Interviewer: The target is arsenate reductase from Fulvivirga, or possibly one domain of it, and the binder is a 63-residue minibinder.

Target sequence: MMVKDNEILFIYNPTSIKDREALAYANSLKHYKVKEYDVTKQVPTKRQLAELSEKLGVGIHSLVNHKSETYIEKYQHADLDRDDLLKAIVKSPSIIKTPIAEFKNTAEFVDSTYEFIKKDMKNK

Starting binder: SIREYYINKFIEVMDKIGMPEGDKEDMVEIAKTWSEEELKDFLERMKKFLPKVQAIRKEDKNQ

Here is the predicted structure of the unmutated complex.
Amino acid sequence: MMVKDNEILFIYNPTSIKDREALAYANSLKHYKVKEYDVTKQVPTKRQLAELSEKLGVGIHSLVNHKSETYIEKYQHADLDRDDLLKAIVKSPSIIKTPIAEFKNTAEFVDSTYEFIKKDMKNK
Amino acid sequence: SIREYYINKFIEVMDKIGMPEGDKEDMVEIAKTWSEEELKDFLERMKKFLPKVQAIRKEDKNQ
């Protein structure tokens, strides 16, 4: 995914209250144009997921929310390798660990809106 | 003073969004290091952010 210096690609699930609150805060940031990426409307490709994991500095397994209902029901008992995890995410994007703030050269999980606010205030 | 007014407004925003108490103390100390213009700018952003969060939380309670 191509992200410019003055942009945030905000990867989120709109059914999540946490994700919508964090997006609202991201939109308050002065120096960034926020691009919304609704995982329920636009499924990331395997290539996009691999690039995202590299920016995050994690393996593909860390892109999965292991507490999500779909993961527990469909995948938690399967011994999925990396390629199978990628296929599972593409088939069931609701298992993606969201929200993710993607910048030009980095990315980070947004674990809570409060952590997002604290990080913003510390970067002044 | 105007600075004390802005710090009090900052504290009100932290309370309204539900910032955890320990985090709030840390954030207030950071806000105290800011200039009046930095405080004012942050509070102006929060005027837009706070109603959105309140609407999201109200929508969830109705479901």

What is the site like?

Designer: It is mostly helical. One target stretch offers Arg20, Glu21, Ala24, Tyr25 and Ser28, and another offers Tyr114, Ile117, Lys118 and Met121. The binder's third helix lies along the former, while its first two helices mainly meet the latter. Nothing here is measured: structures and effects on binding are all computed.

Interviewer: How does a design with Ile17Arg and Trp34Tyr fare?

Designer: It comes out behind the start in the prediction. Tyr34, in a binder loop, adds a hydrogen bond to the backbone of target Met121. But Arg17, in the first helix, gives up isoleucine's hold on target Tyr114, which may outweigh that gain.

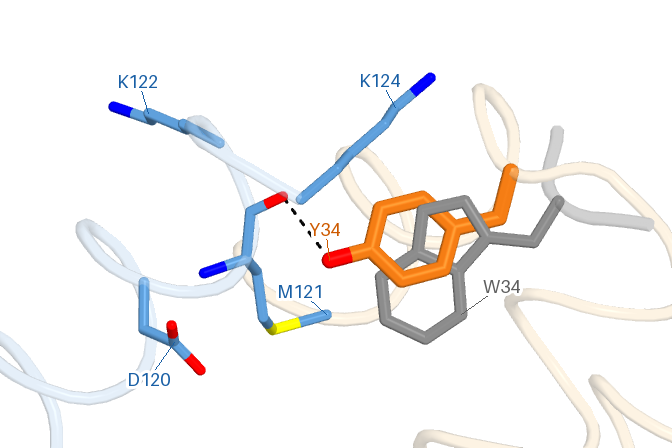
Trp34Tyr near target Met121 and Lys124, with the old side chain gray, the new one orange and target residues blue. In every panel, a dashed line is a polar contact in that particular model; a bond that most other predictions lack is treated as absent in the text.

Interviewer: What about Gly18Lys, Met27Ile and Phe49Thr?

Designer: This also falls behind the start. The binder's loop loses a backbone hydrogen bond to target Tyr114 at position 18. Ile27, in the second helix, trades target Met121 for Tyr114, and the small Thr49, in the third, cannot reach target Ile117. Any of these could contribute.

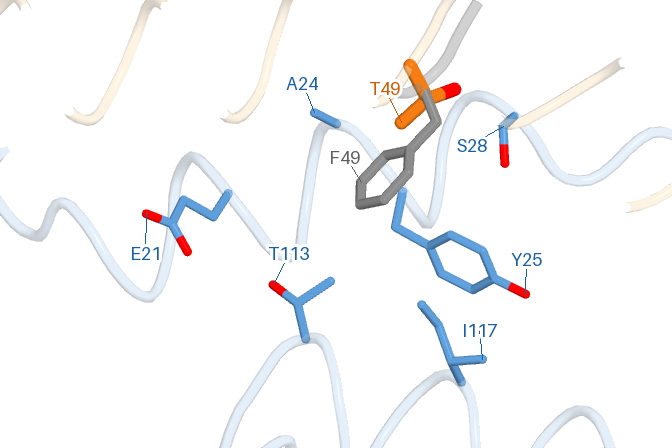
Phe49Thr beside target Ala24, Tyr25 and Ile117.

Interviewer: And Glu25Lys, Met27Ile and Trp34Tyr?

Designer: That combination comes out ahead in the prediction and becomes the working design. Tyr34 keeps tryptophan's contacts with target Met121 and Lys124, and its hydroxyl allows a hydrogen bond to the Met121 backbone. Ile27 still meets target Lys118 and Met121, while binder Lys25 makes no lasting contact. The extra bond plausibly helps, but the mutations share the credit.

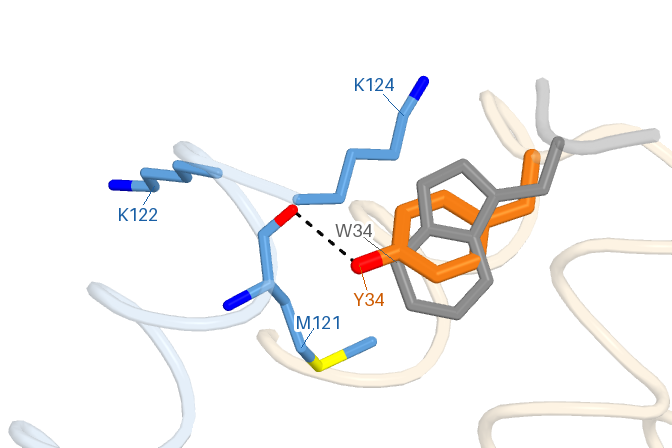
Trp34Tyr beside target Met121, Lys122 and Lys124.

Interviewer: What do Ser35Asn and Pro51Val do on top of that?

Designer: They put it further ahead, and both stay in the working design. Neither position touches the target steadily, so contacts don't explain the gain. Position 35 is in a loop and 51 in the third helix, where removing proline, which lacks a backbone NH, might steady the fold.

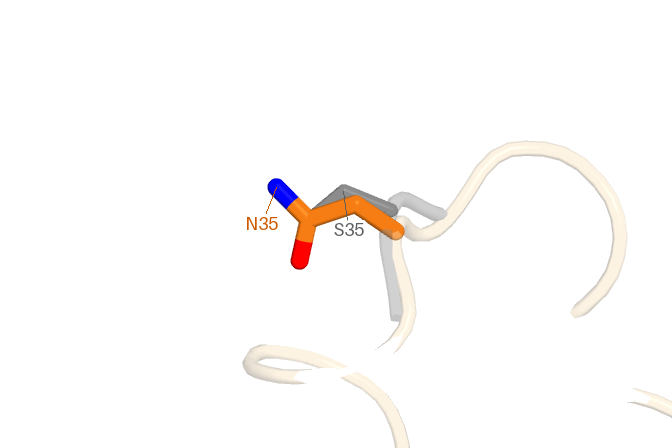
Ser35Asn, with no target residue close enough to draw.

Interviewer: Next, Asp26Gln, Arg45Lys and Phe49Ile?

Designer: The prediction puts this far behind the working design. Gln26, in the second helix, swaps a salt bridge with target Lys118 for a hydrogen bond. Lys45, in the third, keeps arginine's salt bridge to target Asp120 but loses side-chain hydrogen bonds to Tyr25 and Ser28. Ile49 leaves target Ala24, perhaps fitting less well than a flat ring.

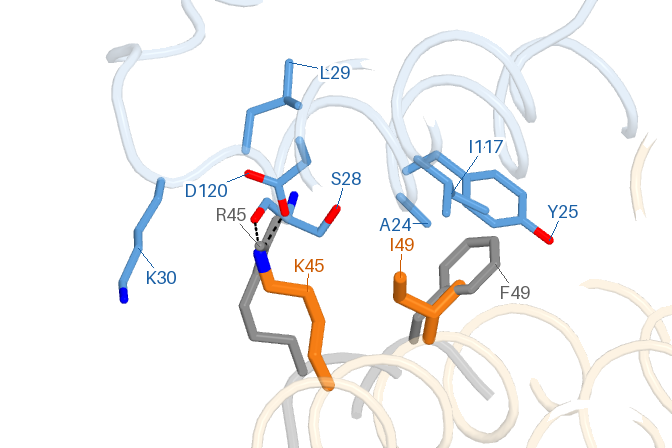
Arg45Lys and Phe49Ile near target Ala24, Tyr25, Ser28 and Asp120.

Interviewer: Suppose Phe49Ile comes with Gly18Lys and Arg57Asn?

Designer: Again the design lands far behind. Ile49 retains only target Tyr25, and Lys18 loses glycine's faint contact with target Tyr114. Late in the third helix, the short, neutral Asn57 cannot replace arginine's salt bridge to target Glu21. That helix probably loosens at two points.

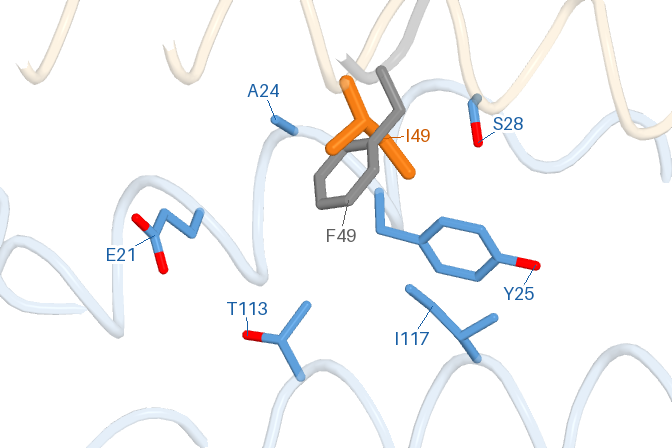
Phe49Ile near target Ala24 and Tyr25.

Interviewer: How about Ala31Lys, Met46Gln and Lys52Glu?

Designer: They come out far behind in the prediction. Lys31, in the second helix, loses a glancing contact with target Met121. In the third, Glu52 still touches target Ala24 and Gln46 gains a hydrogen bond to target Tyr25, so contacts explain little. Replacing a greasy methionine with an amide may disturb the packing.

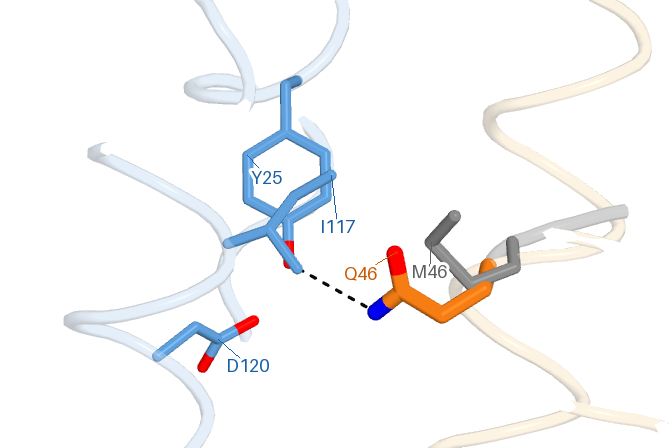
Met46Gln near target Tyr25, Ile117 and Asp120.

Interviewer: What happens with Ile17Ala and Phe49Thr?

Designer: The design drops far behind. Ala17 only grazes target Tyr114, where isoleucine rests against the ring. Thr49 still reaches target Ala24 and Tyr25, but binder Arg45 loses hydrogen bonds to Tyr25 and Ser28. Shrinking both side chains likely buries less hydrophobic surface.

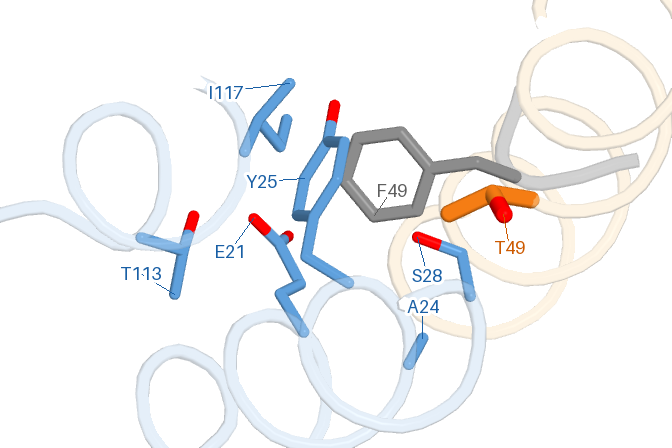
Phe49Thr near target Ala24, Tyr25 and Ser28.

Interviewer: And Ile30Val, Phe49Leu and Arg57His?

Designer: Far behind is the prediction here too. Val30, in the second helix, no longer reaches target Lys118, and His57 offers target Glu21 a hydrogen bond instead of a salt bridge. Leu49 keeps phenylalanine's partners, yet binder Arg45 loses its bond to target Tyr25, hinting that shape matters as well as greasiness.

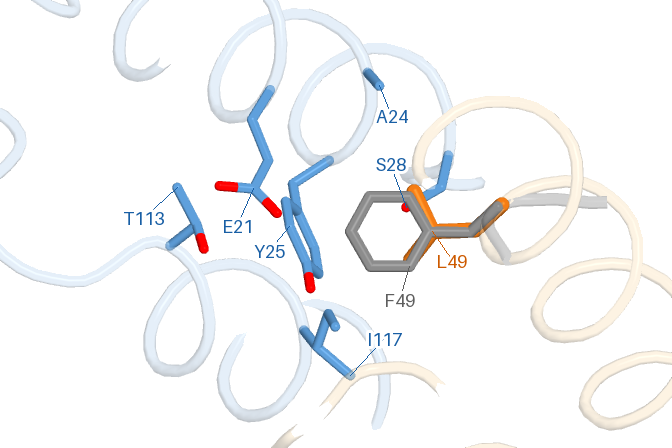
Phe49Leu beside target Ala24, Tyr25 and Ser28.

Interviewer: Where do Asp23Asn, Tyr34Ile and Arg45Leu leave things?

Designer: Behind the working design. Asn23, in the second helix, loses the salt bridge to target Lys118. Ile34 makes no hydrogen bond and just brushes target Met121. Leu45 lies against target Tyr25, Ser28 and Leu29 without arginine's polar links. The cost can't be assigned to one mutation.

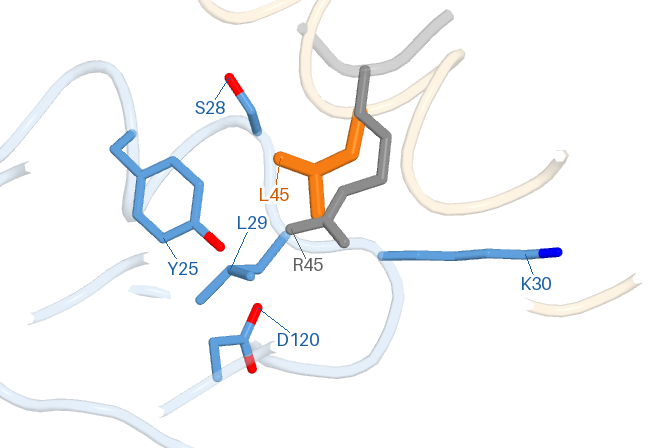
Arg45Leu near target Tyr25, Ser28, Leu29 and Asp120.

Interviewer: What of Arg45Val with Ile56Tyr?

Designer: That comes out about level in the prediction, so the working design stands. Val45 gives up the hydrogen bonds and the salt bridge to target Asp120, but nestles against Tyr25 and Ser28. Tyr56, in the third helix, keeps target Arg20 and trades Glu21 for Ala24. Either arginine's network is dispensable or the new packing compensates.

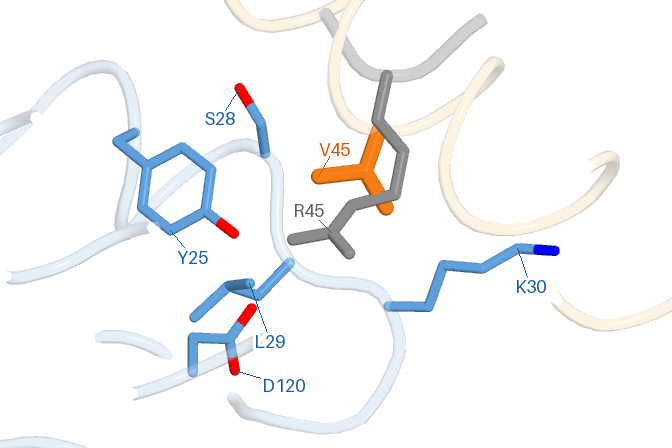
Arg45Val near target Tyr25, Ser28 and Asp120.

Interviewer: Now Phe10Tyr, Asp23Met and Tyr34Arg?

Designer: This design comes out behind. Tyr10, in the first helix, keeps its contact with target Met121. Met23 lies along target Lys118 but cannot pair with its charge. Arg34 hydrogen-bonds to the backbone of target Met121 and Lys122, yet loses the ring's packing against Met121, which may matter more.

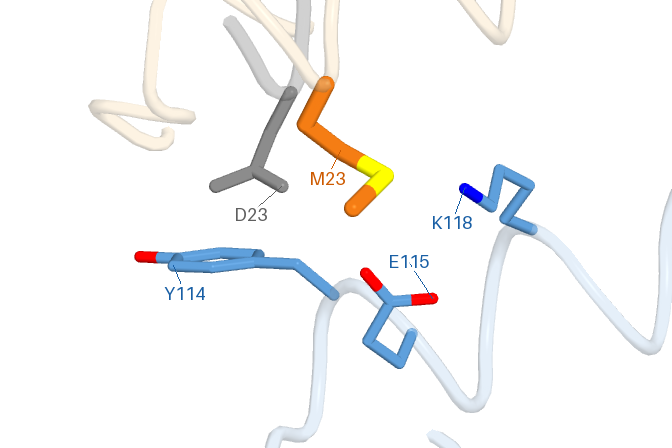
Asp23Met beside target Tyr114, Glu115 and Lys118.

Interviewer: How do Arg3Met, Ile27Phe and Asp60Tyr compare?

Designer: They roughly tie with the working design and aren't kept. Met3, in the first helix, stays clear of the target. Phe27 extends to target Tyr114 and Ile117. Tyr60, near the binder's end, trades a salt bridge with target Arg20 for packing and a hydrogen bond to the backbone of target Pro14. Broader contact brings no predicted advantage.

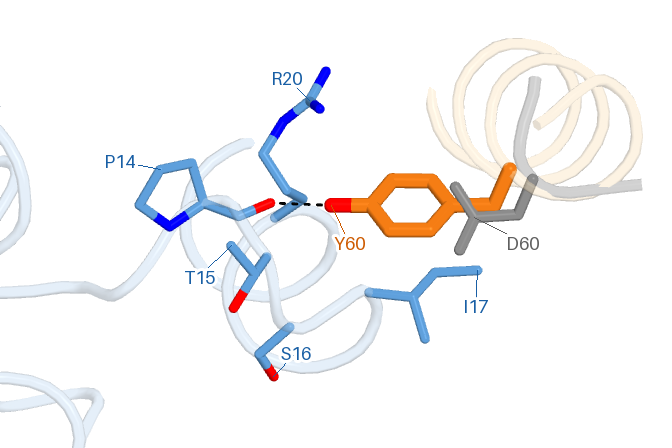
Asp60Tyr near target Pro14, Thr15, Ile17 and Arg20.

Interviewer: And Asp26Tyr, Phe42Ile and Ile56Lys?

Designer: The prediction leaves them far behind. Tyr26 exchanges the salt bridge to target Lys118 for a hydrogen bond to Lys122. Ile42, in the third helix, still meets target Met121, though with less bulk. Lys56 loses target Glu21 and puts a positive charge by target Arg20, which may be unfavorable.

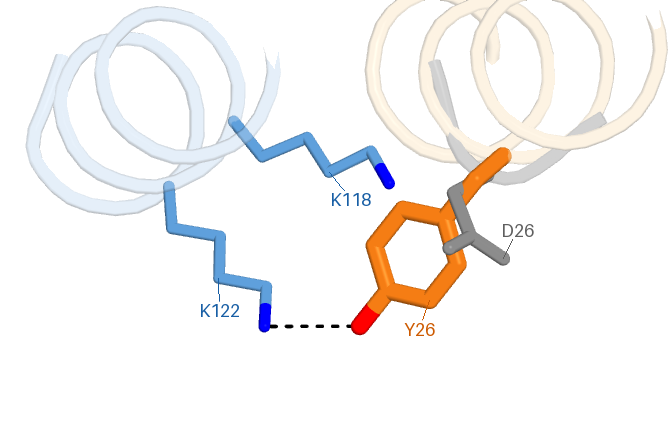
Asp26Tyr beside target Lys118 and Lys122.

Interviewer: What if Tyr34Arg is paired with Asp23Leu?

Designer: The pair comes out far behind. Leu23 touches target Tyr114 and Lys118 without a salt bridge, and Arg34 again gains a backbone bond while losing packing against target Met121. Removing an acid and adding a base probably suits this lysine-rich patch poorly.

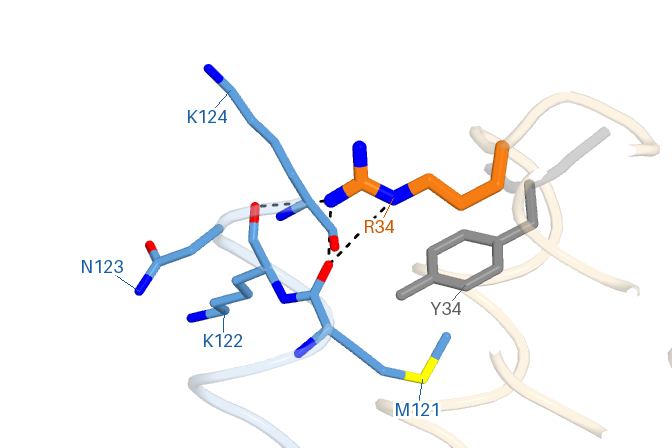
Tyr34Arg near target Met121, Lys122 and Lys124.

Interviewer: Then Asp26Lys with Lys52Gln?

Designer: The prediction barely moves, and the working design stays. Gln52 touches target Ala24 as lysine does. Lys26 loses the salt bridge to target Lys118, but also removes an acid from beside target Glu115, so those effects may cancel.

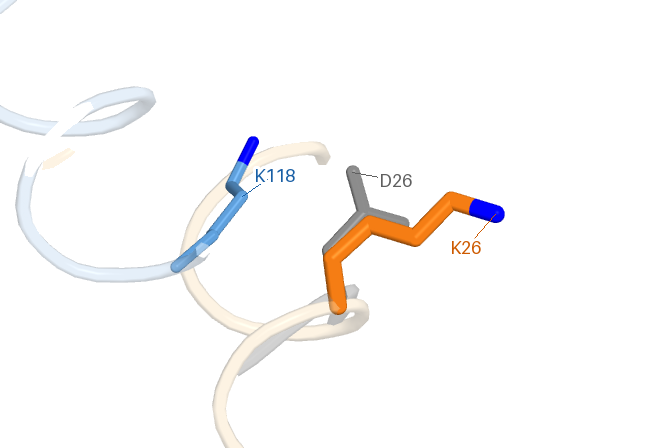
Asp26Lys beside target Lys118.

Interviewer: What about Phe49Arg, Arg57Asn and Asp60Glu?

Designer: They fall far behind in the prediction. Asn57 and Glu60 lose the salt bridges to target Glu21 and Arg20, respectively. Arg49 brings a charge to the largely nonpolar surface of target Ala24 and Tyr25, a likely poor match.

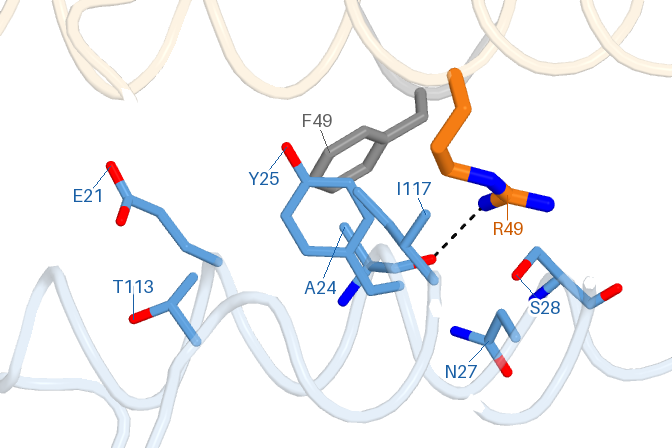
Phe49Arg near target Ala24, Tyr25 and Ser28.

Interviewer: And Tyr34Trp, Phe49Leu and Ile56Gln?

Designer: These come out far behind as well. Trp34 loses the hydrogen bond to target Met121 and the contact with Lys124, while Gln56 leaves target Glu21. Leu49 still meets target Ala24 and Tyr25, but perhaps covers them less well than a ring.

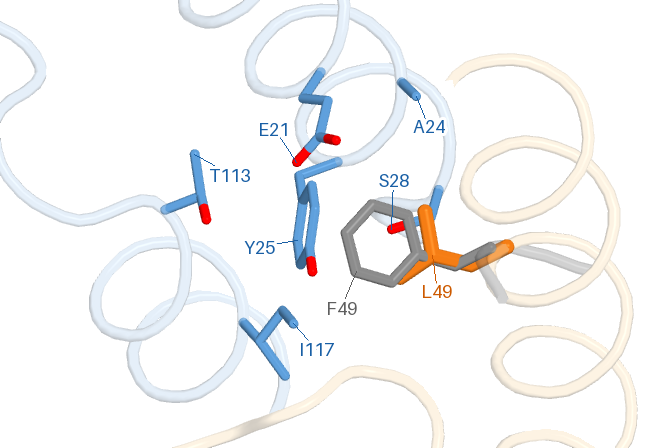
Phe49Leu near target Ala24, Tyr25 and Ser28.

Interviewer: Which design is best overall?

Designer: The one carrying Glu25Lys, Met27Ile, Trp34Tyr, Ser35Asn and Pro51Val. It comes out far ahead of the start in the prediction, with a confidently modelled interface.

Final binder: SIREYYINKFIEVMDKIGMPEGDKKDIVEIAKTYNEEELKDFLERMKKFLVKVQAIRKEDKNQ

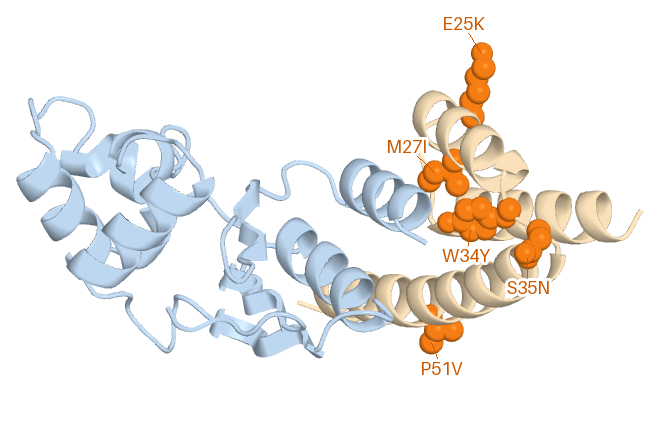
The final complex, with the target pale blue, the binder pale orange and side chains that differ from the start as orange spheres.

Interviewer: So what does this target want from a binder?

Designer: The predictions favor hydrophobic cover on both target stretches. Binder Phe10, Ile27, Ile30 and Phe42 surround target Met121, and binder Ile17 rests on Tyr114. Tyrosine at binder position 34 supplies both a ring and a backbone hydrogen bond at Met121. Binder Phe49 covers target Ala24 and Tyr25, and every design replacing it falls behind, though always alongside other mutations.

Around that core, they favor complementary charges: binder Asp23 against target Lys118, and binder Arg57 against Glu21, although neither is changed alone. Binder positions 26, 45, 52 and 60 look more tolerant, each changing in a design that stays level, and valine instead of proline at 51 may help the helix.

They argue against shrinking or charging binder positions 17 and 49, making 56 lysine or glutamine, and trading ring packing for extra hydrogen bonds. Since mutations come in groups, these preferences remain inferences.